Student: The target is the toxin CcdB from Sulfitobacter: MSKYNLHPTQVEGEYLLDVQTDLLDVQSTRMMVPVLPQAAVPNAVRSLHPAFDMDGKMFVMATHLMGAVPKAALRPPIRNFAEHGDQITRALDFLFQGY

The starting binder is an antibody Fv: VH: QVQLQQSDAELVKPGASVKISCKASGYTFTDYGMHWAKQKPEQGLEWIGYIVPKDGSTKYNEKFKGKATLTADKSSSTAYMQLNSLTSEDSAVYFCKRFDLNHWGQGTTLTVSS VL: DIQMTQSPASLSVSVGETVTITCRASENIVNLVAWYQQKQGKSPQLLVYAASNLADGVPSRFSGSGSGTQYSLKINSLQSEDFGSYYCQHTVLLILTFGGGTRLEIK

The two are predicted to dock like this:
């Protein structure tokens, strides 16, 4: 299960969120969105950039910065955001549809 | 200790190709990707792309597509960058940099002279 | 494409002075900005990561700050070993963007 996995990067506080369906898991890449400390995204748009509490710190999904990342480049995930799936889906819908 | 040892300086003619190596030691080579960057004399750094040694996946700065080709040899723990169709604009120091904040190779100076 | 513009391009100062180097992004960016020091003929060395976190072993006279489009590296009470070049770097989706650099020279 790769969808909604949250992967740390080399930069403390930066994560990549996997937003791709597991039905397309035969590709060498996954569609990823940066997840960053709230202070790192000073002009967040509420519908586009949902916020999440992780261990008492607030993080923001930078949905407009989505892109493909090679699966092999990803560090092991530290958690899965499936519990936030509705928020994530709404942010993606806002990015692509405007509502 | 993590070390990235790059190949020696190169002096080449326009139109040639060159292959710069970056030999990794002190860690599991396939656990980290490798960036490459260009630094022209008296200019800043420019990102070329990266390679993921585990499966050979690459990503390139669009500016360097067709100019640079990134490969890796897992058996020798070595990353490579080939530069093709060299011109004087390719004269620079080239660095490899591991997928972390701290580890750079020592740089390889490329001089392309007519 | 995000571009990072450093200023000043060069700066001539004396030991003991305080200097500030700035890095301006072409649009609002996230605070994943690092600062590197590079001595002539050497590879870059990390000073600051995530805009304001000091790397291990870096003297406390260095500090980073900023958000949005404006990021700064400050060096208090400059020492002789601090002369060299400085670069900002932004990271997104494992892609690196560097500033043009600042050369810090002895007056």
């Amino acid at each position: 299960m790769s969808k909604y996995n949250l992967h740390p990067t080399q930069v403390e506080g930066e994560y990549l969120l996997d937003v791709q369906t597991d039905l397309l898991d035969v590709q060498s890449t996954r569609m990823m969105v940066p997840v960053l400390p709230q202070a790192a995204v000073p002009n967040a748009v509420r519908s586009l950039h949902p916020a999440f509490d992780m261990d008492g710190k607030m993080f923001v999904m930078a949905t407009h910065l989505m892109g493909a990342v090679p699966k092999a480049a990803l560090r092991p995930p530290i958690r899965n955001f499936a519990e936030h799936g509705d928020q994530i889906t709404r942010a993606l819908d806002f990015l692509f549809q405007g509502y | 200790q993590v070390q990235l040892q790059q190949s020696d300086a190169e002096l080449v003619k326009p139109g040639a190709s060159v292959k710069i190596s970056c030999k990794a030691s002190g860690y599991t080579f396939t656990d980290y990707g490798m960036h490459w960057a260009k630094q022209k004399p008296e200019q800043g750094l420019e990102w070329i792309g990266y390679i993921v040694p585990k499966d050979g996946s690459t990503k390139y700065n669009e500016k360097f597509k067709g100019k640079a080709t990134l490969t890796a040899d897992k058996s020798s723990s070595t990353a490579y960058m080939q530069l093709n169709s060299l011109t004087s604009e390719d004269s620079a120091v080239y660095f490899c940099k591991r997928f972390d904040l701290n580890h750079w190779g020592q740089g390889t100076t490329l001089t392309v002279s007519s | 494409d995000i571009q990072m513009t450093q200023s000043p391009a060069s700066l001539s100062v004396s030991v003991g002075e305080t200097v500030t180097i700035t890095c301006r992004a072409s649009e609002n960016i996230v605070n994943l900005v690092a600062w590197y020091q590079q001595k002539q003929g050497k590879s870059p060395q990390l000073l600051v990561y995530a805009a304001s976190n000091l790397a291990d072993g870096v003297p406390s006279r260095f500090s980073g700050s900023g958000s949005g489009t404006q990021y700064s590296l400050k060096i208090n009470s400059l020492q002789s070993e601090d002369f060299g070049s400085y670069y900002c770097q932004h990271t997104v989706l494992l892609i690196l963007t560097f500033g043009g650099g600042t050369r810090l020279e002895i007056k």

Where do they meet?

Tutor: Numbering runs sequentially along each chain, and I mark binder residues VH or VL. In CDR-H2, VH Y50, V52, K54, D55 and S57 cover the target's P70, A72 and A73, while VH D100 in CDR-H3 meets target Q10. In CDR-L1, VL V30, N31 and L32 lie against target E14, L36 and A40. In CDR-L3, VL V92 touches target L65, and VL L93 rests on the strand residues M32, P34, G67 and V69. All structures and outcomes here are computed predictions, with no experimental confirmation.

Student: With that as the baseline, what do VL N28H and L32F do?

Tutor: Predicted affinity falls. In CDR-L1, the histidine only grazes target N43, as the asparagine does. The phenylalanine keeps leucine's contacts with target E14 and L36 and adds V11, so the contacts alone don't explain the loss. A design replaces the baseline only when it improves on it, so both swaps are dropped.

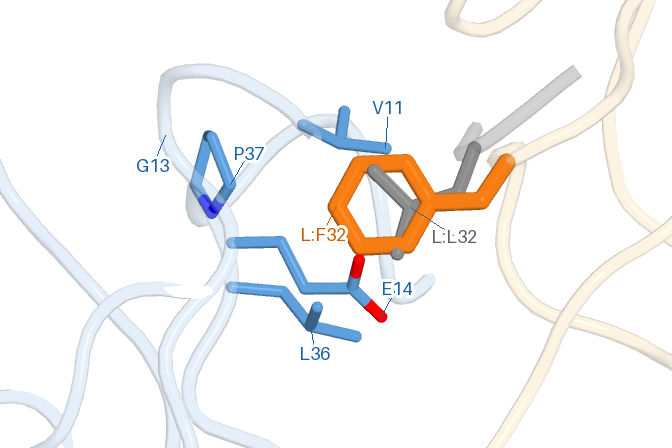
VL L32F beside target V11, E14 and L36, with the old side chain gray, the new one orange and target residues blue. Each close-up shows one of several predicted models, with close polar atoms joined by dashes; the discussion ignores those that don't recur across predictions.

Student: What about VH Y32L with VL N31D?

Tutor: That is a poorer predicted binder. In CDR-H1, VH residue 32 goes from brushing target R75 to lying against Q10. VL D31 still touches target A40 but loses the backbone hydrogen bond to it. New contacts, from VL N28 to target H64 and VL V30 to target V41, apparently don't compensate.

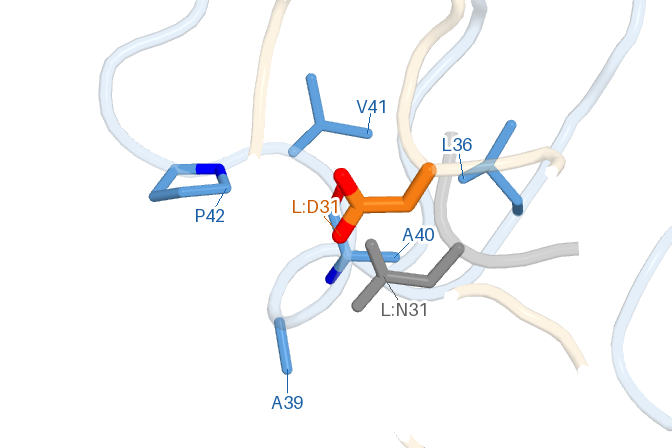
VL N31D near target A39, A40 and V41.

Student: And VH Y50D with VH L101K?

Tutor: A large predicted loss, and the binder can no longer be placed reliably. In the baseline, VH Y50 lies on target P70, and VH L101 skims target Q10 and V11. Aromatic rings pair well with proline, so losing that ring may hurt, as may either new charge.

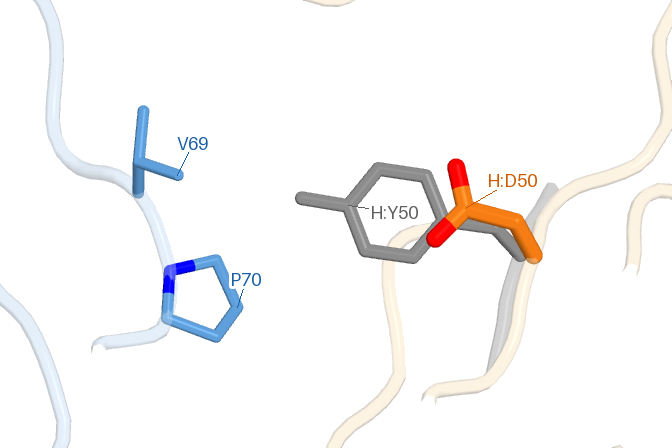
VH Y50D laid onto the baseline's pose, beside target V69 and P70.

Student: Suppose those positions stay uncharged, with VH Y50N and L101F?

Tutor: Predicted affinity again drops steeply, with no trustworthy arrangement to read contacts from. Added charge therefore can't be the common cause. Both designs remove the ring from target P70 and replace the CDR-H3 leucine, and either change could be responsible.

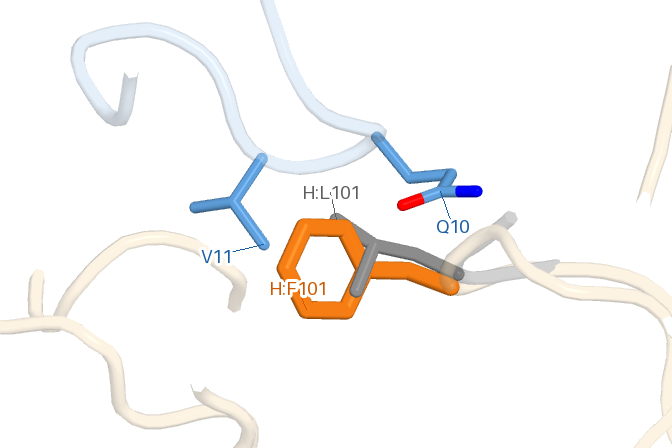
VH L101F superimposed on the baseline's pose, near target Q10 and V11.

Student: How do VL L32P and L93F fare?

Tutor: They make a far poorer predicted binder whose position is uncertain. The original leucines cover target E14 and L36 and the strand patch around P34. Proline may distort CDR-L1, and phenylalanine may crowd that patch, but both ideas are inferences.

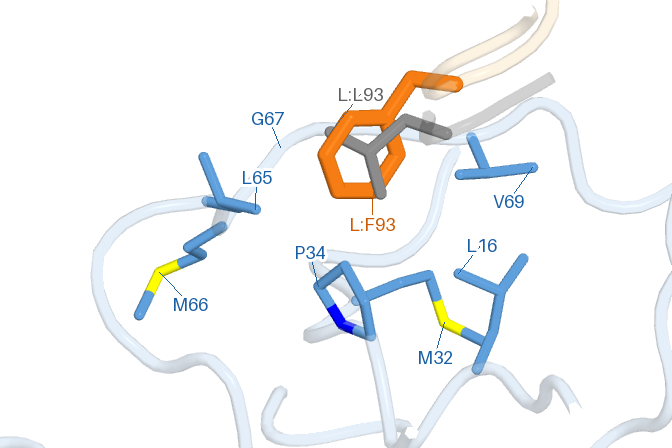
VL L93F with target M32, P34, G67 and V69.

Student: What happens with VH D100E and L101F?

Tutor: Predicted affinity falls sharply. VH residue 100 exchanges its contact with target Q10 for a salt bridge to R75, while VH F101 finds no lasting partner. An attractive charge pair evidently doesn't guarantee a better interface overall.

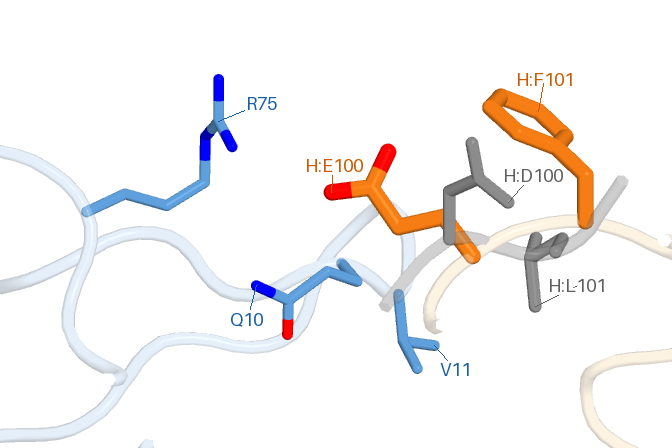
VH D100E and L101F with target Q10, V11 and R75.

Student: What about VH F99Y with VL N28S?

Tutor: Predicted affinity is essentially unchanged, so the baseline stays. Where VH F99 only brushes target Q10 and A73, the tyrosine lies against Q10 and V11 and hydrogen-bonds to E14. VH D31 also gains a backbone hydrogen bond with target Q10. However, VL S28 loses a faint touch on target N43, and VL L93 leaves target M32, so the changes may cancel.

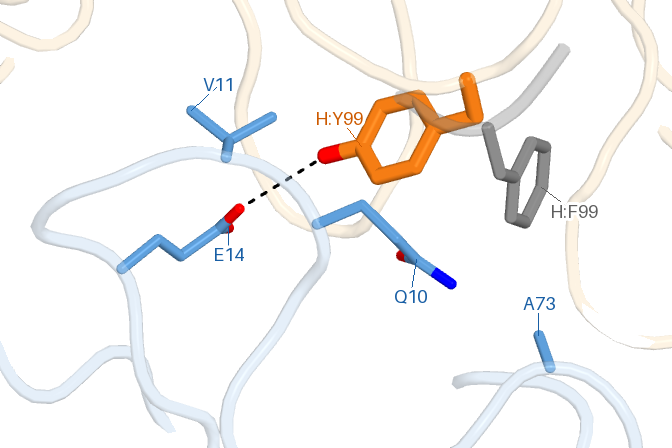
VH F99Y among target Q10, V11, E14 and A73.

Student: And VH D100S with L101T?

Tutor: That brings a heavy predicted loss. The original pair sits by target Q10 and V11, whereas the small polar pair yields no dependable placement. Every design replacing VH L101 so far does badly, which suggests the leucine matters despite its light contact, perhaps by shaping CDR-H3.

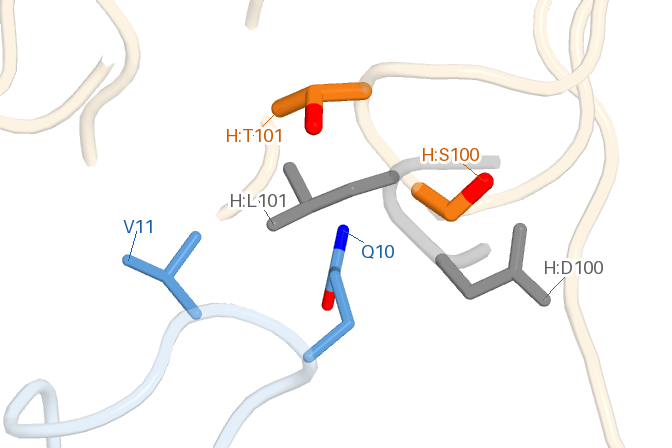
VH D100S and L101T beside target Q10 and V11.

Student: What do VH D55L and VL L32E do?

Tutor: Predicted affinity falls a long way, and the modelled complex is unreliable. In the baseline, VH D55 touches target A72, and VL L32 touches target E14 and L36. A glutamate there could repel E14 and would suit the nonpolar L36 poorly, though the VH swap may contribute too.

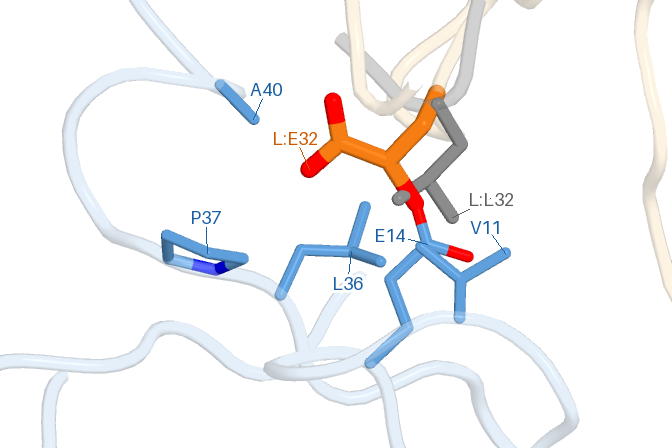
VL L32E near target V11, E14 and L36.

Student: How about VH G33P with VL T91Y?

Tutor: A predicted gain, and this becomes the baseline. In CDR-L3, threonine hardly reaches target E14, but the longer tyrosine lies against it and forms a hydrogen bond. The CDR-H1 proline lightly touches target A73, where glycine has no steady contact, and may stiffen its loop. Elsewhere, VL V30 gains target V41 and VL Y49 gains target V11, while VH S57 leaves target P70. Neither swap can take the credit alone.

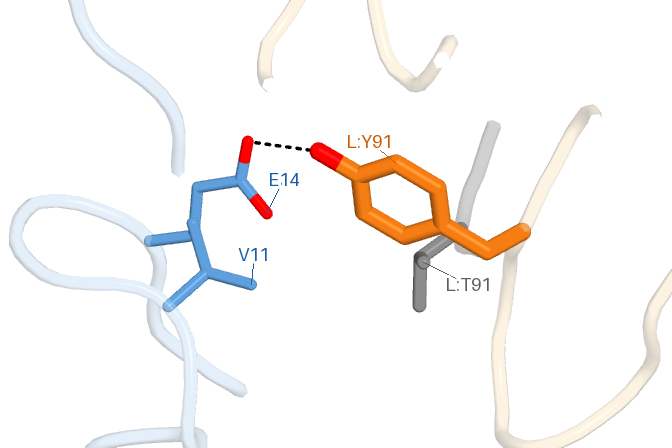
VL T91Y with target V11 and E14.

Student: What does VL L32S do by itself?

Tutor: It lowers predicted affinity. Serine gives up leucine's packing against target L36 and hydrogen-bonds to target E14, while VL Y91 loses its own bond to that glutamate. The design seems to sacrifice a nonpolar contact merely to exchange one hydrogen bond for another.

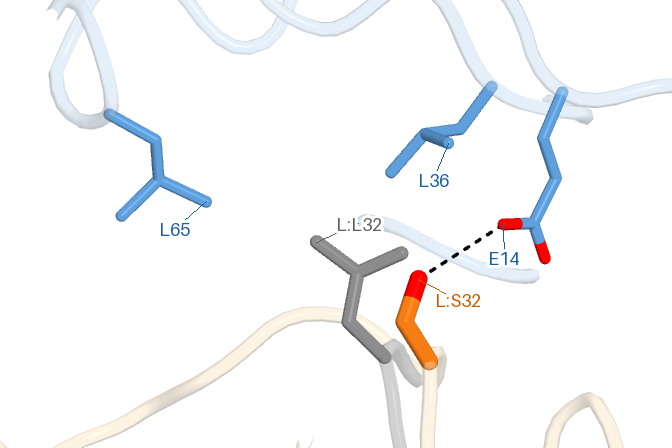
VL L32S with target E14, L36 and L65.

Student: And VL N53K alone?

Tutor: Predicted affinity rises, and the swap joins the baseline. The CDR-L2 asparagine has no stable contact, whereas lysine just reaches target E12. A long, positive side chain near this acidic loop plausibly helps through electrostatic attraction, even without close packing.

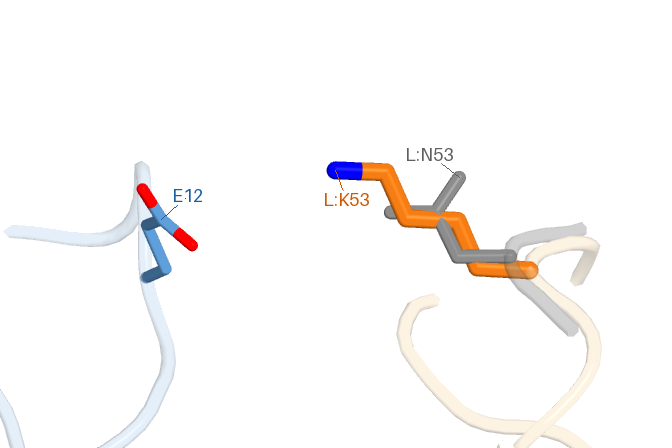
VL N53K near target E12.

Student: What about VH S57D with VL E27R?

Tutor: The result is a predicted loss. VH S57, back against target P70 in this baseline, becomes an aspartate that hydrogen-bonds to target S28. VL residue 27 goes from skimming target H64 and L65 to bonding with the H64 backbone. Meanwhile VH V52 and D55 lose their packing on target A73 and A72, which may outweigh the new bonds.

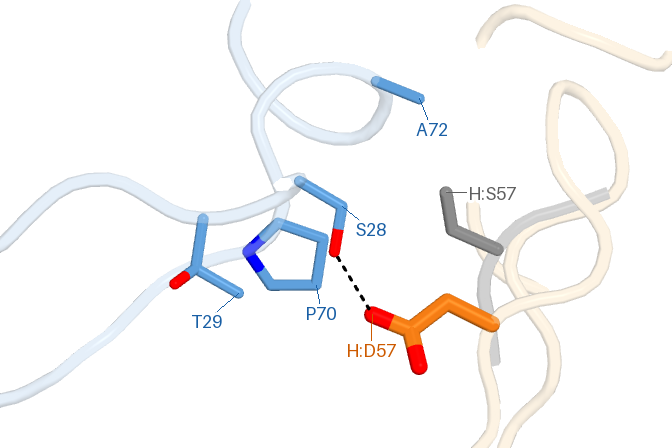
VH S57D with target S28, P70 and A72.

Student: How do VL V30Y and V92L fare?

Tutor: They give a better predicted binder, and both are kept. The tyrosine retains valine's contacts with target L36 and V41, gives up A62, and reaches H64 and L65, hydrogen-bonding to H64. VL residue 92 trades packing on target L65 for a faint touch on P34. The contacts point toward the tyrosine, but its effect isn't isolated.

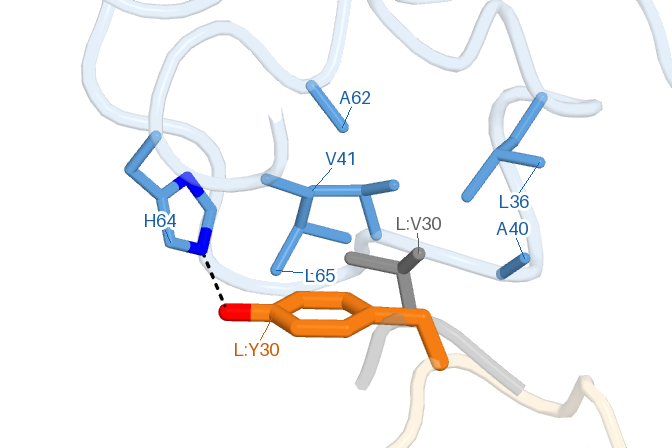
VL V30Y among target L36, V41, H64 and L65.

Student: What follows from VH D100Y and VL L92Y?

Tutor: Predicted affinity holds about level, so neither is kept. Both original residues make only glancing contact. Now VH Y100, L101 and N102 form backbone hydrogen bonds with target Q10, and VL Y92 lies on target L65 and bonds to its backbone. Possibly offsetting this, VH P33 comes off target A73 and VL L32 comes off target L36.

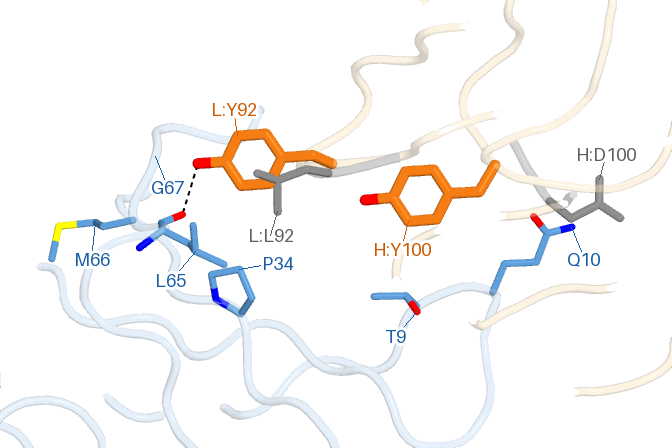
VL L92Y and VH D100Y with target Q10, P34 and L65.

Student: And VH F99Q with VL L94F?

Tutor: Predicted affinity rises, making this the baseline. The CDR-L3 leucine only skirts target V69, P70 and A73, while phenylalanine settles against L16, V69 and A73. VH residue 99 loosens its contact with target Q10, just brushing it and R75. Fuller coverage of the nonpolar patch is a plausible cause, although the swaps arrive together.

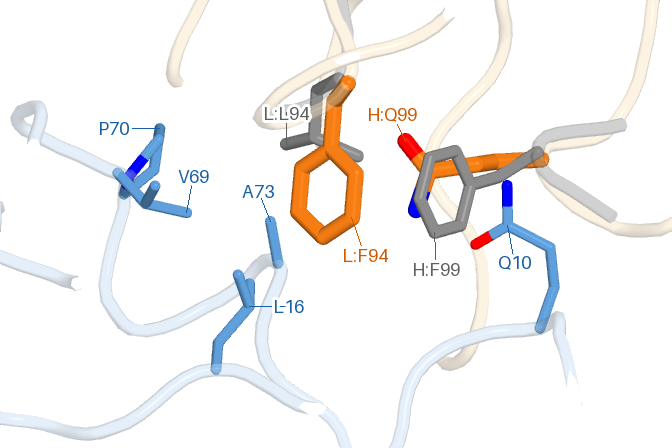
VL L94F and VH F99Q with target Q10, L16, V69 and A73.

Student: What about VL L32F with A50L?

Tutor: That is a poorer predicted binder. Phenylalanine touches target E14 and L36 just as leucine does, and VL residue 50 in CDR-L2 shifts its light contacts from target V11 and E14 to E12 and G13. VH D31, Y32 and Q99 engage target Q10 as VH L101 leaves it, while VL N31 loses target A40 and VL Y49 loses target V11. The added bulk may be nudging VL out of place.

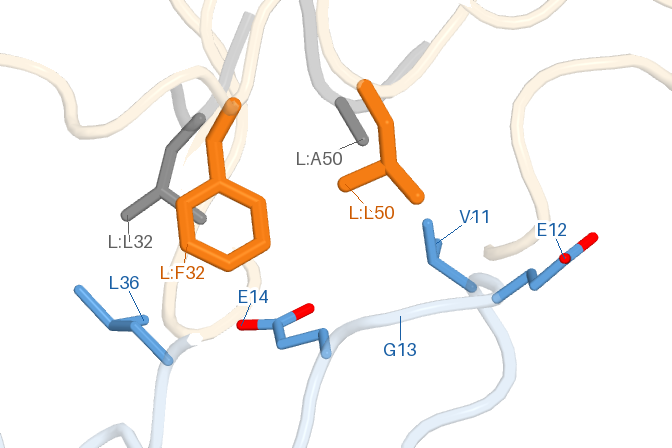
VL L32F and A50L with target E12, G13, E14 and L36.

Student: Which design comes out best overall?

Tutor: The one carrying VH G33P and F99Q with VL V30Y, N53K, T91Y, V92L and L94F. It is a far better predicted binder than the start, and its interface is modelled with confidence.

Its sequence is: VH: QVQLQQSDAELVKPGASVKISCKASGYTFTDYPMHWAKQKPEQGLEWIGYIVPKDGSTKYNEKFKGKATLTADKSSSTAYMQLNSLTSEDSAVYFCKRQDLNHWGQGTTLTVSS VL: DIQMTQSPASLSVSVGETVTITCRASENIYNLVAWYQQKQGKSPQLLVYAASKLADGVPSRFSGSGSGTQYSLKINSLQSEDFGSYYCQHYLLFILTFGGGTRLEIK

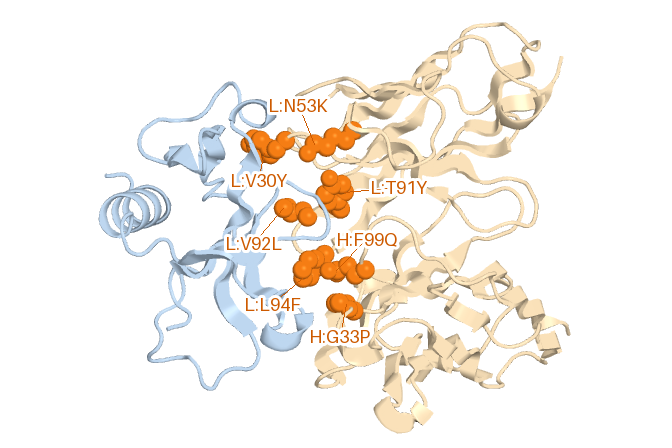
The whole final complex, with the target pale blue, the binder pale orange and side chains that differ from the start as orange spheres.

Student: So what does this target want from a binder?

Tutor: The predictions favor broad nonpolar coverage with a few polar links. VL L93 and F94 cover the target's L16, P34, G67, V69 and A73, and VL L32 covers target L36. Tyrosines combine packing with hydrogen bonds, VL Y30 at target H64 and VL Y91 at target E14. VL K53, the only gain traced to a single swap, puts a positive charge by target E12 and bonds to its backbone in the final model. VH P33, Y50 and V52 cover the target's P70, A72 and A73, and VH L101 rests on target Q10.

The predictions disfavor replacing VL L32, most directly with serine. Designs replacing VH Y50, VH L101 or VL L93 also do badly, though always alongside another swap. They likewise argue against giving up existing packing for extra hydrogen bonds alone.